Designing a nanobody against the bacterial toxin YafO

This site on YafO asks a binder to cover a hydrophobic patch, pair with an exposed strand edge and accommodate charges of both signs nearby. All structures and binding effects here are computed predictions, not measurements.

Target sequence: MIRVFTSKLLVEALTPEERQALIADFKQYKAGILPAAFGKDVPYDHAFNLDVIKQEQVRHIHLAESSVGFPVLLTQMKRTSDTHLAYCRGFRNDNCYLLMAILQPNAHQLARSNQVMYQLGVMAQLFRQKF

Starting nanobody: QVQLVETGGGLVQAGGSLRLSCAASGNTDYIDKMGWYRQAPGKQRELVAAINRGGQTKYADSVQGRFTISRDNAKNAVYLQMNSLTPEDTAVYFCNADVSDDRSDLFFEEYWGQGTQVTVSS

Predicted complex (target, then binder):
């Protein structure tokens, strides 16, 4: 059974309805069904990324920027956007996930900020120490 | 983990009242927010009312002034008093709880009840 946690930052950034929809989509995604809102899913593993980001295996999913989602015929790897959901998997409990933040607008530029990425890395580290 | 059980649903005439109750059990020490959502057939689930640990409340515009959420922290229970009901209030009502991972309030997990039917006849 997939267990999904949200950070305090994300709880404060979303309405209850947006949060519920995001969690439902994420659970469906990890159960093997790609939601229309979800696209490319890759780690932050570039040479300029902080060690903590790489060590804690922080990933991001490209999110559709329209209410109808990505075009159905696009493969997941081709579904790109500048709105990214940062998340990580548990360390001891591989069925646990933390949704940390939605990076927007210009998510690629935000991911180059060491201040932003340090906050995500510390958050992932703390989660992975508990889970 | 937390389990939520709703009671108090049923059939009521328009203009009438109902009181919904939700009891939480399990690891209830870290429940931060509790609330009620509703879902009518063919519609998306929507927030009705929420109440946090400190007693602060939030209501959907459509129920403001008619519904009152309250909380009994000693019983780990939340209540929804629904007055002046109309047929548009007909839905399955779900209890929801947002549970912190511990006292640090860093990570939150949502829990849901199985729902209770409310039907308002004209």

Numbering is sequential along each chain, not an antibody scheme. The nanobody initially meets the target mostly through its CDR3 loop. Each mutant is made from, and compared with, the parent, the best design so far.

1. Asparagine goes in place of Leu106, a CDR3 residue sharing a backbone hydrogen bond with target Lys8. With this mutation, the predicted hold stays about the same, and the parent stands. The bond persists, probably because it needs no particular side chain.

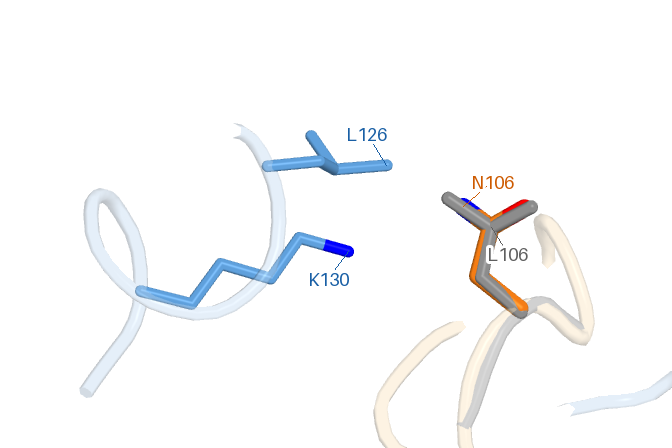
Asparagine (orange) in place of Leu106 (gray), with target Leu126 and Lys130 (blue). In every panel, a dashed line is a polar contact in that particular model; only those that persist from model to model count as bonds in the text.

2. Tyrosine goes in place of Phe107, which rests against target strand residues Phe5 and Leu98 and helix residues Leu126 and Phe127. The model expects binding to fall, so phenylalanine stays. Tyrosine hydrogen-bonds to the target backbone at Met123 and Phe127 but loses Leu126. Those bonds may not repay stripping water from its hydroxyl.

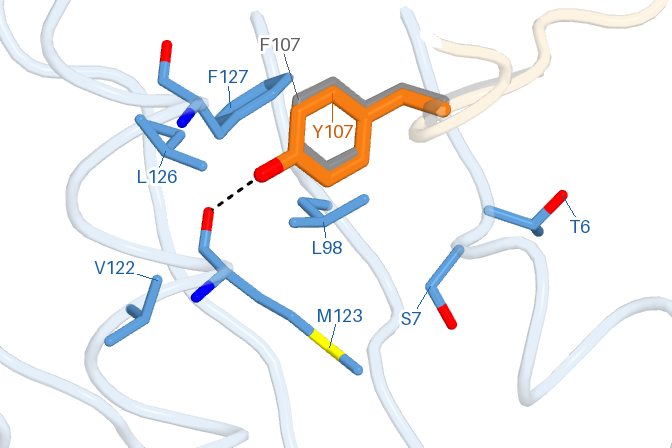
Tyrosine in place of Phe107, with target Leu98, Met123, Leu126 and Phe127.

3. Leucine goes in place of Asp98, which salt-bridges target Arg19, and asparagine in place of Phe108, which contacts target Lys8 and Val11 and pairs backbones with Thr6. The mutations have little effect on predicted binding and are dropped. The salt bridge and Lys8 contact go, while backbone pairing and the Val11 contact remain and perhaps suffice.

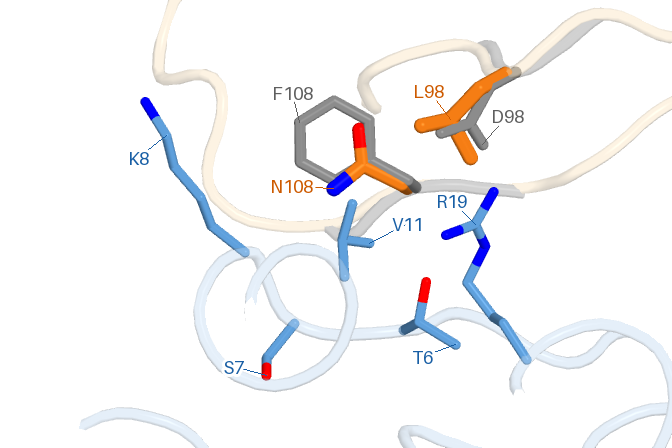
Leucine in place of Asp98 and asparagine in place of Phe108, with target Thr6, Val11 and Arg19.

4. Tyrosine goes in place of CDR1's Asp32, which has no lasting contact, and glutamate in place of Asp98, the partner of target Arg19. The prediction is enhanced affinity, and this mutant becomes the parent. Tyr32 grazes target Lys8 and Glu98 keeps the bridge, although binder Lys33 now lies near the like-charged Arg19. Either the ring or the longer acid could be helping.

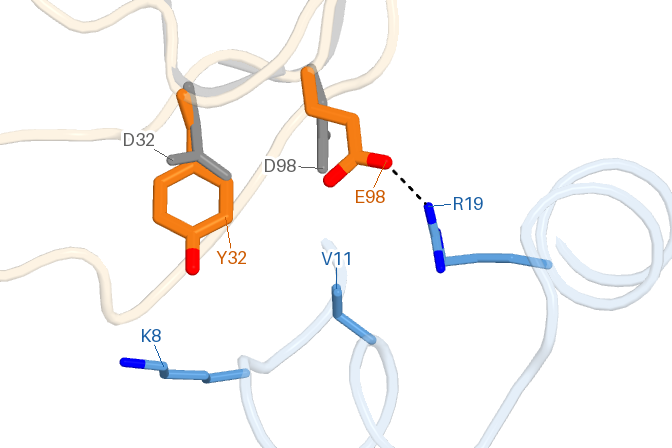
Tyrosine in place of Asp32 and glutamate in place of Asp98, with target Lys8, Val11 and Arg19.

5. Threonine goes in place of Lys33, beside target Arg19, and proline in place of Leu106, backbone-bonded to target Lys8. Against the parent, modelled binding is judged far better, and both are kept. Thr33 hydrogen-bonds to Arg19, Pro106 trades the backbone bond for packing against Lys8, and binder Tyr32 settles onto target Val11 and Glu12. Relieved repulsion and a stiffer loop are both plausible causes.

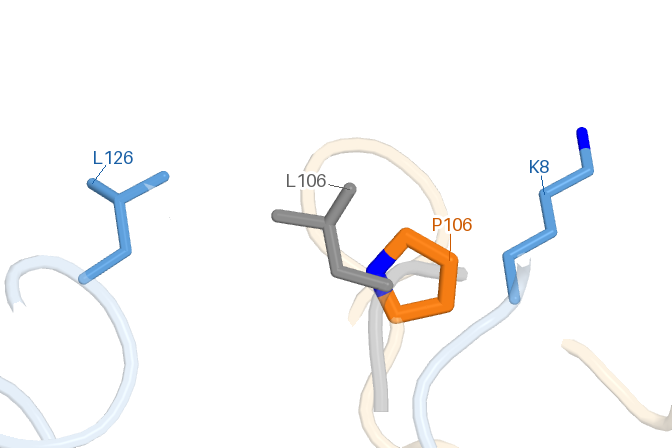
Proline in place of Leu106, with target Lys8 and Leu126.

6. Serine goes in place of CDR2's Lys58, which salt-bridges target Glu17, and leucine in place of CDR3's Asp102, which now only brushes target Lys130. With both present, the computed hold is about unchanged, and neither is kept. The bridge disappears while Leu102 leans on Lys130, so loss and gain may cancel.

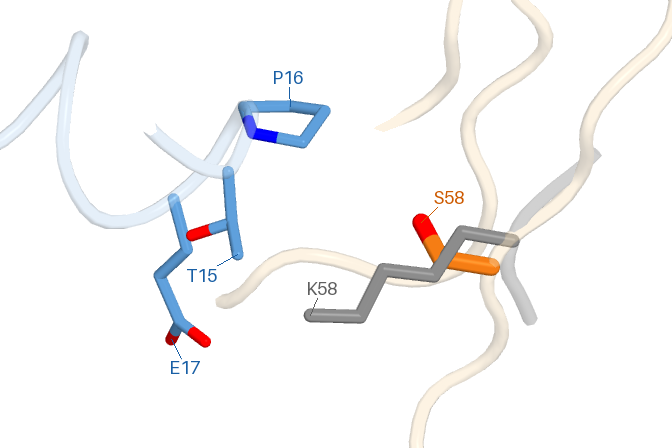
Serine in place of Lys58, with target Thr15, Pro16 and Glu17.

7. Isoleucine goes in place of Tyr32, which covers target Val11 and Glu12, and tryptophan in place of Phe107 in the hydrophobic patch. The model expects binding to fall sharply, and the parent stands. Trp107 adds target Met123, but the nanobody shifts, Ile32 finds no steady partner, and binder Thr33 loses its hydrogen bond. Excess bulk, the missing tyrosine or both may be responsible.

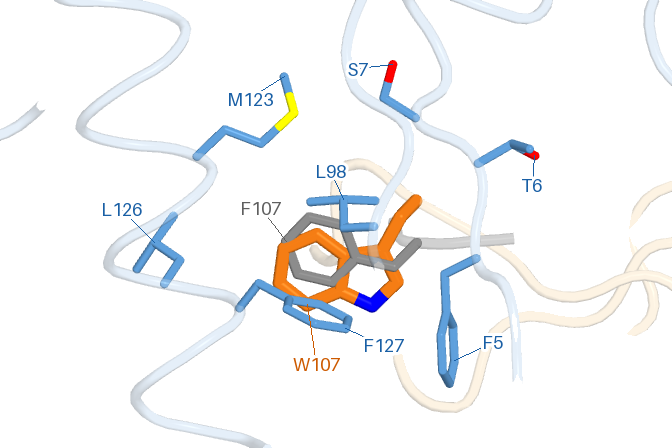
Tryptophan in place of Phe107, with target Phe5, Leu98, Met123 and Phe127.

8. Glutamate goes in place of Asp102, which scarcely reaches target Lys130. The mutation leaves predicted binding about level and is set aside. The longer acid forms a salt bridge with Lys130, perhaps worth little because water competes for both charges.

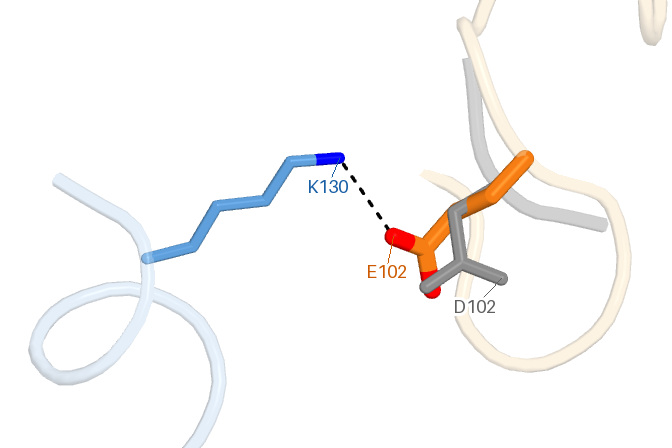
Glutamate in place of Asp102, with target Lys130.

9. Aspartate goes in place of both Thr33, hydrogen-bonded to target Arg19, and CDR3's Glu109, which salt-bridges target Arg3 and lies against Phe5. The prediction is greatly reduced affinity, and both are discarded. Asp33 salt-bridges Arg19 and Asp109 keeps both partners, so the contacts do not explain the loss.

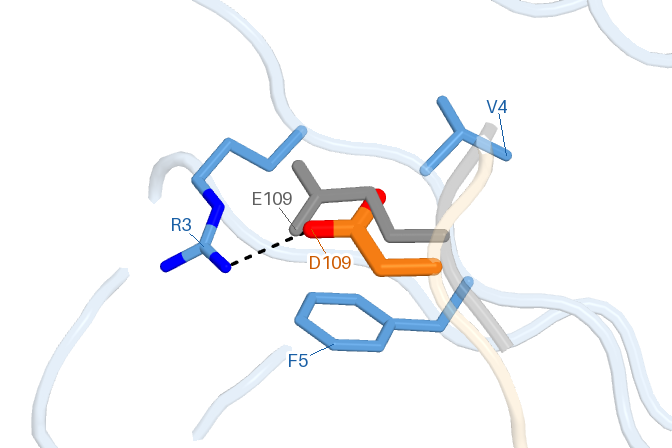
Aspartate in place of Glu109, with target Arg3, Val4 and Phe5.

10. Aspartate goes in place of Phe107, in the hydrophobic patch, and leucine in place of Phe108, alongside target Thr6, Lys8 and Val11. Modelled binding is judged far worse than that of the parent, which stays. The mutant cannot be placed reliably, so its contacts are unknown. A charge facing nonpolar residues is a likely cost, though neither mutation is isolated.

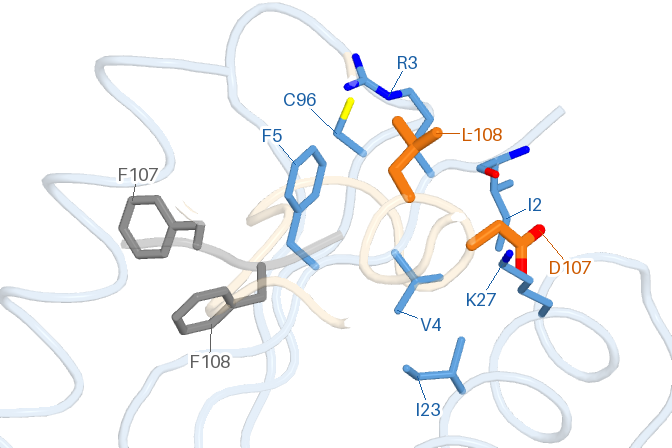
Aspartate in place of Phe107 and leucine in place of Phe108, overlaid on the parent's pose, with target Arg3, Phe5 and Ile23.

11. Tyrosine goes in place of Phe108, again beside target Thr6, Lys8 and Val11. With the hydroxyl present, the expected hold is much the same, and the parent stands. Tyr108 keeps the backbone pairing and Val11 contact, as asparagine does, suggesting a tolerant position.

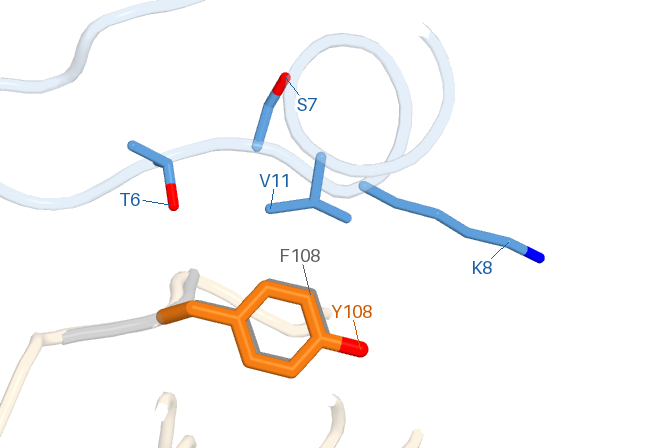
Tyrosine in place of Phe108, with target Thr6, Lys8 and Val11.

12. Tryptophan goes in place of Tyr32, on target Val11 and Glu12, and aspartate in place of Glu109, on target Arg3 and Phe5. The model expects binding to fall steeply, and neither is kept. Both positions retain their partners, leaving the fall unexplained by contacts. Asp109 is shared with mutant 9, hinting that the shorter acid fits the target strand poorly.

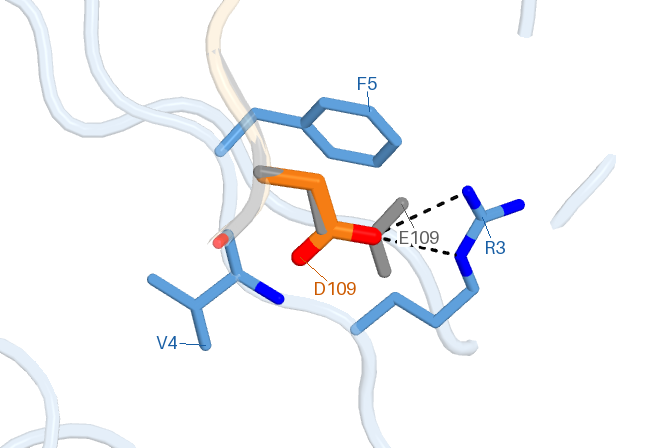
Aspartate in place of Glu109, with target Arg3, Val4 and Phe5.

13. Aspartate goes in place of Pro106, which touches target Lys8, and tyrosine in place of Phe108, by target Thr6, Lys8 and Val11. The pair greatly weakens predicted binding and is dropped. Asp106 regains the backbone bond and salt-bridges target Lys130, but binder Thr33 and Lys58 lose their polar links. Since Tyr108 alone changes little, suspicion falls on Asp106, perhaps through lost rigidity or added charge.

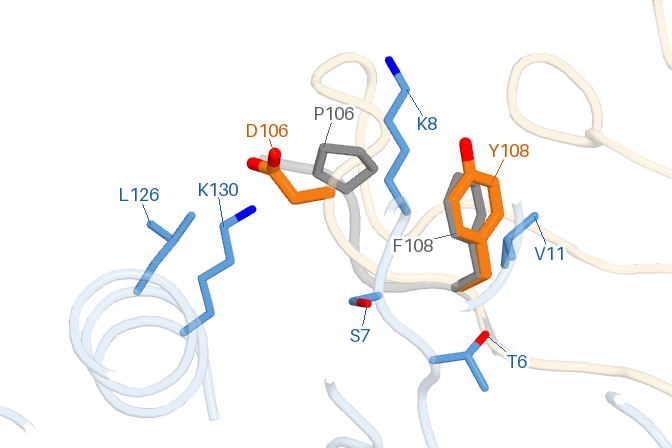
Aspartate in place of Pro106 and tyrosine in place of Phe108, with target Lys8, Val11 and Lys130.

14. Tryptophan goes in place of Tyr32, on target Val11 and Glu12, and tyrosine in place of Phe107, in the hydrophobic patch. The prediction is reduced affinity, and the parent stands. Trp32 loses Glu12, while Tyr107 keeps the patch contacts and hydrogen-bonds to the target backbone. As in mutant 2, burying a hydroxyl may be the cost.

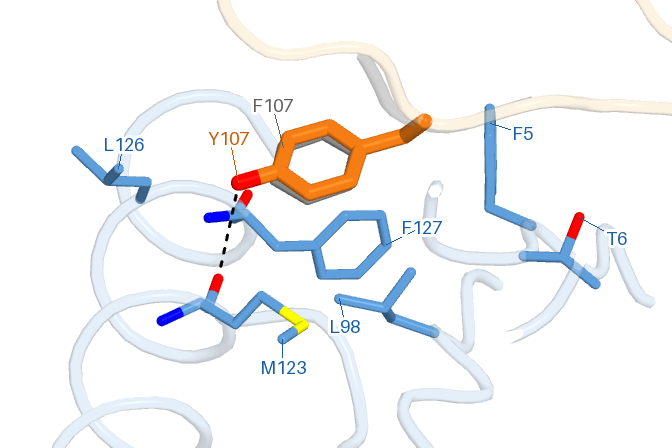
Tyrosine in place of Phe107, with target Phe5, Leu98, Met123 and Phe127.

15. Threonine goes in place of CDR3's Glu110, which only skims target helix residues Gln20 and Ile23. Against the parent, modelled binding is judged better, and the mutation is kept. Thr110 sits against Gln20 and hydrogen-bonds to it, and binder Glu98 gains a hydrogen bond there too. A short, neutral side chain seems to suit this amide better than a loosely engaged acid.

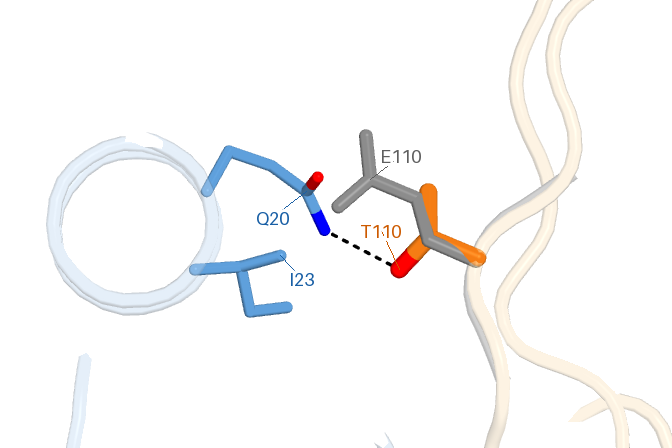
Threonine in place of Glu110, with target Gln20 and Ile23.

Mutant 15 is the best design, carrying Tyr32, Thr33, Glu98, Pro106 and Thr110. It is predicted to bind far better than the starting nanobody, with a confidently modelled interface.

Final sequence: QVQLVETGGGLVQAGGSLRLSCAASGNTDYIYTMGWYRQAPGKQRELVAAINRGGQTKYADSVQGRFTISRDNAKNAVYLQMNSLTPEDTAVYFCNAEVSDDRSDPFFETYWGQGTQVTVSS

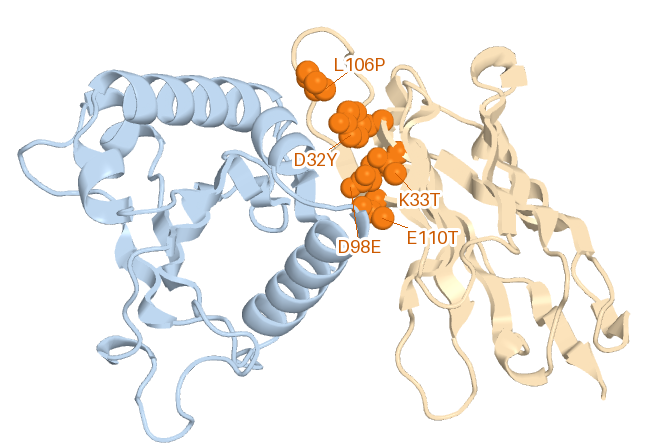
The final complex, with YafO pale blue, the nanobody pale orange and mutated side chains as orange spheres.

The predictions favor an interface built on CDR3: phenylalanine at 107 in the target's hydrophobic patch, backbone pairing at 108, where the side chain is more negotiable, and probably glutamate at 109 facing target Arg3. Around target Arg19 and Gln20, they favor small, neutral hydrogen-bonding residues at binder positions 33 and 110, with glutamate at 98. Binder Tyr32 and Pro106 cover target Val11 and Lys8. Of the retained mutations, only Thr110 is tested alone.

The predictions argue against a hydroxyl at binder position 107 and, from paired mutations, against charge or extra bulk there, aspartate at 106 or 109, and a positive charge beside target Arg19. Extra salt bridges to target Lys130 bring no predicted gain.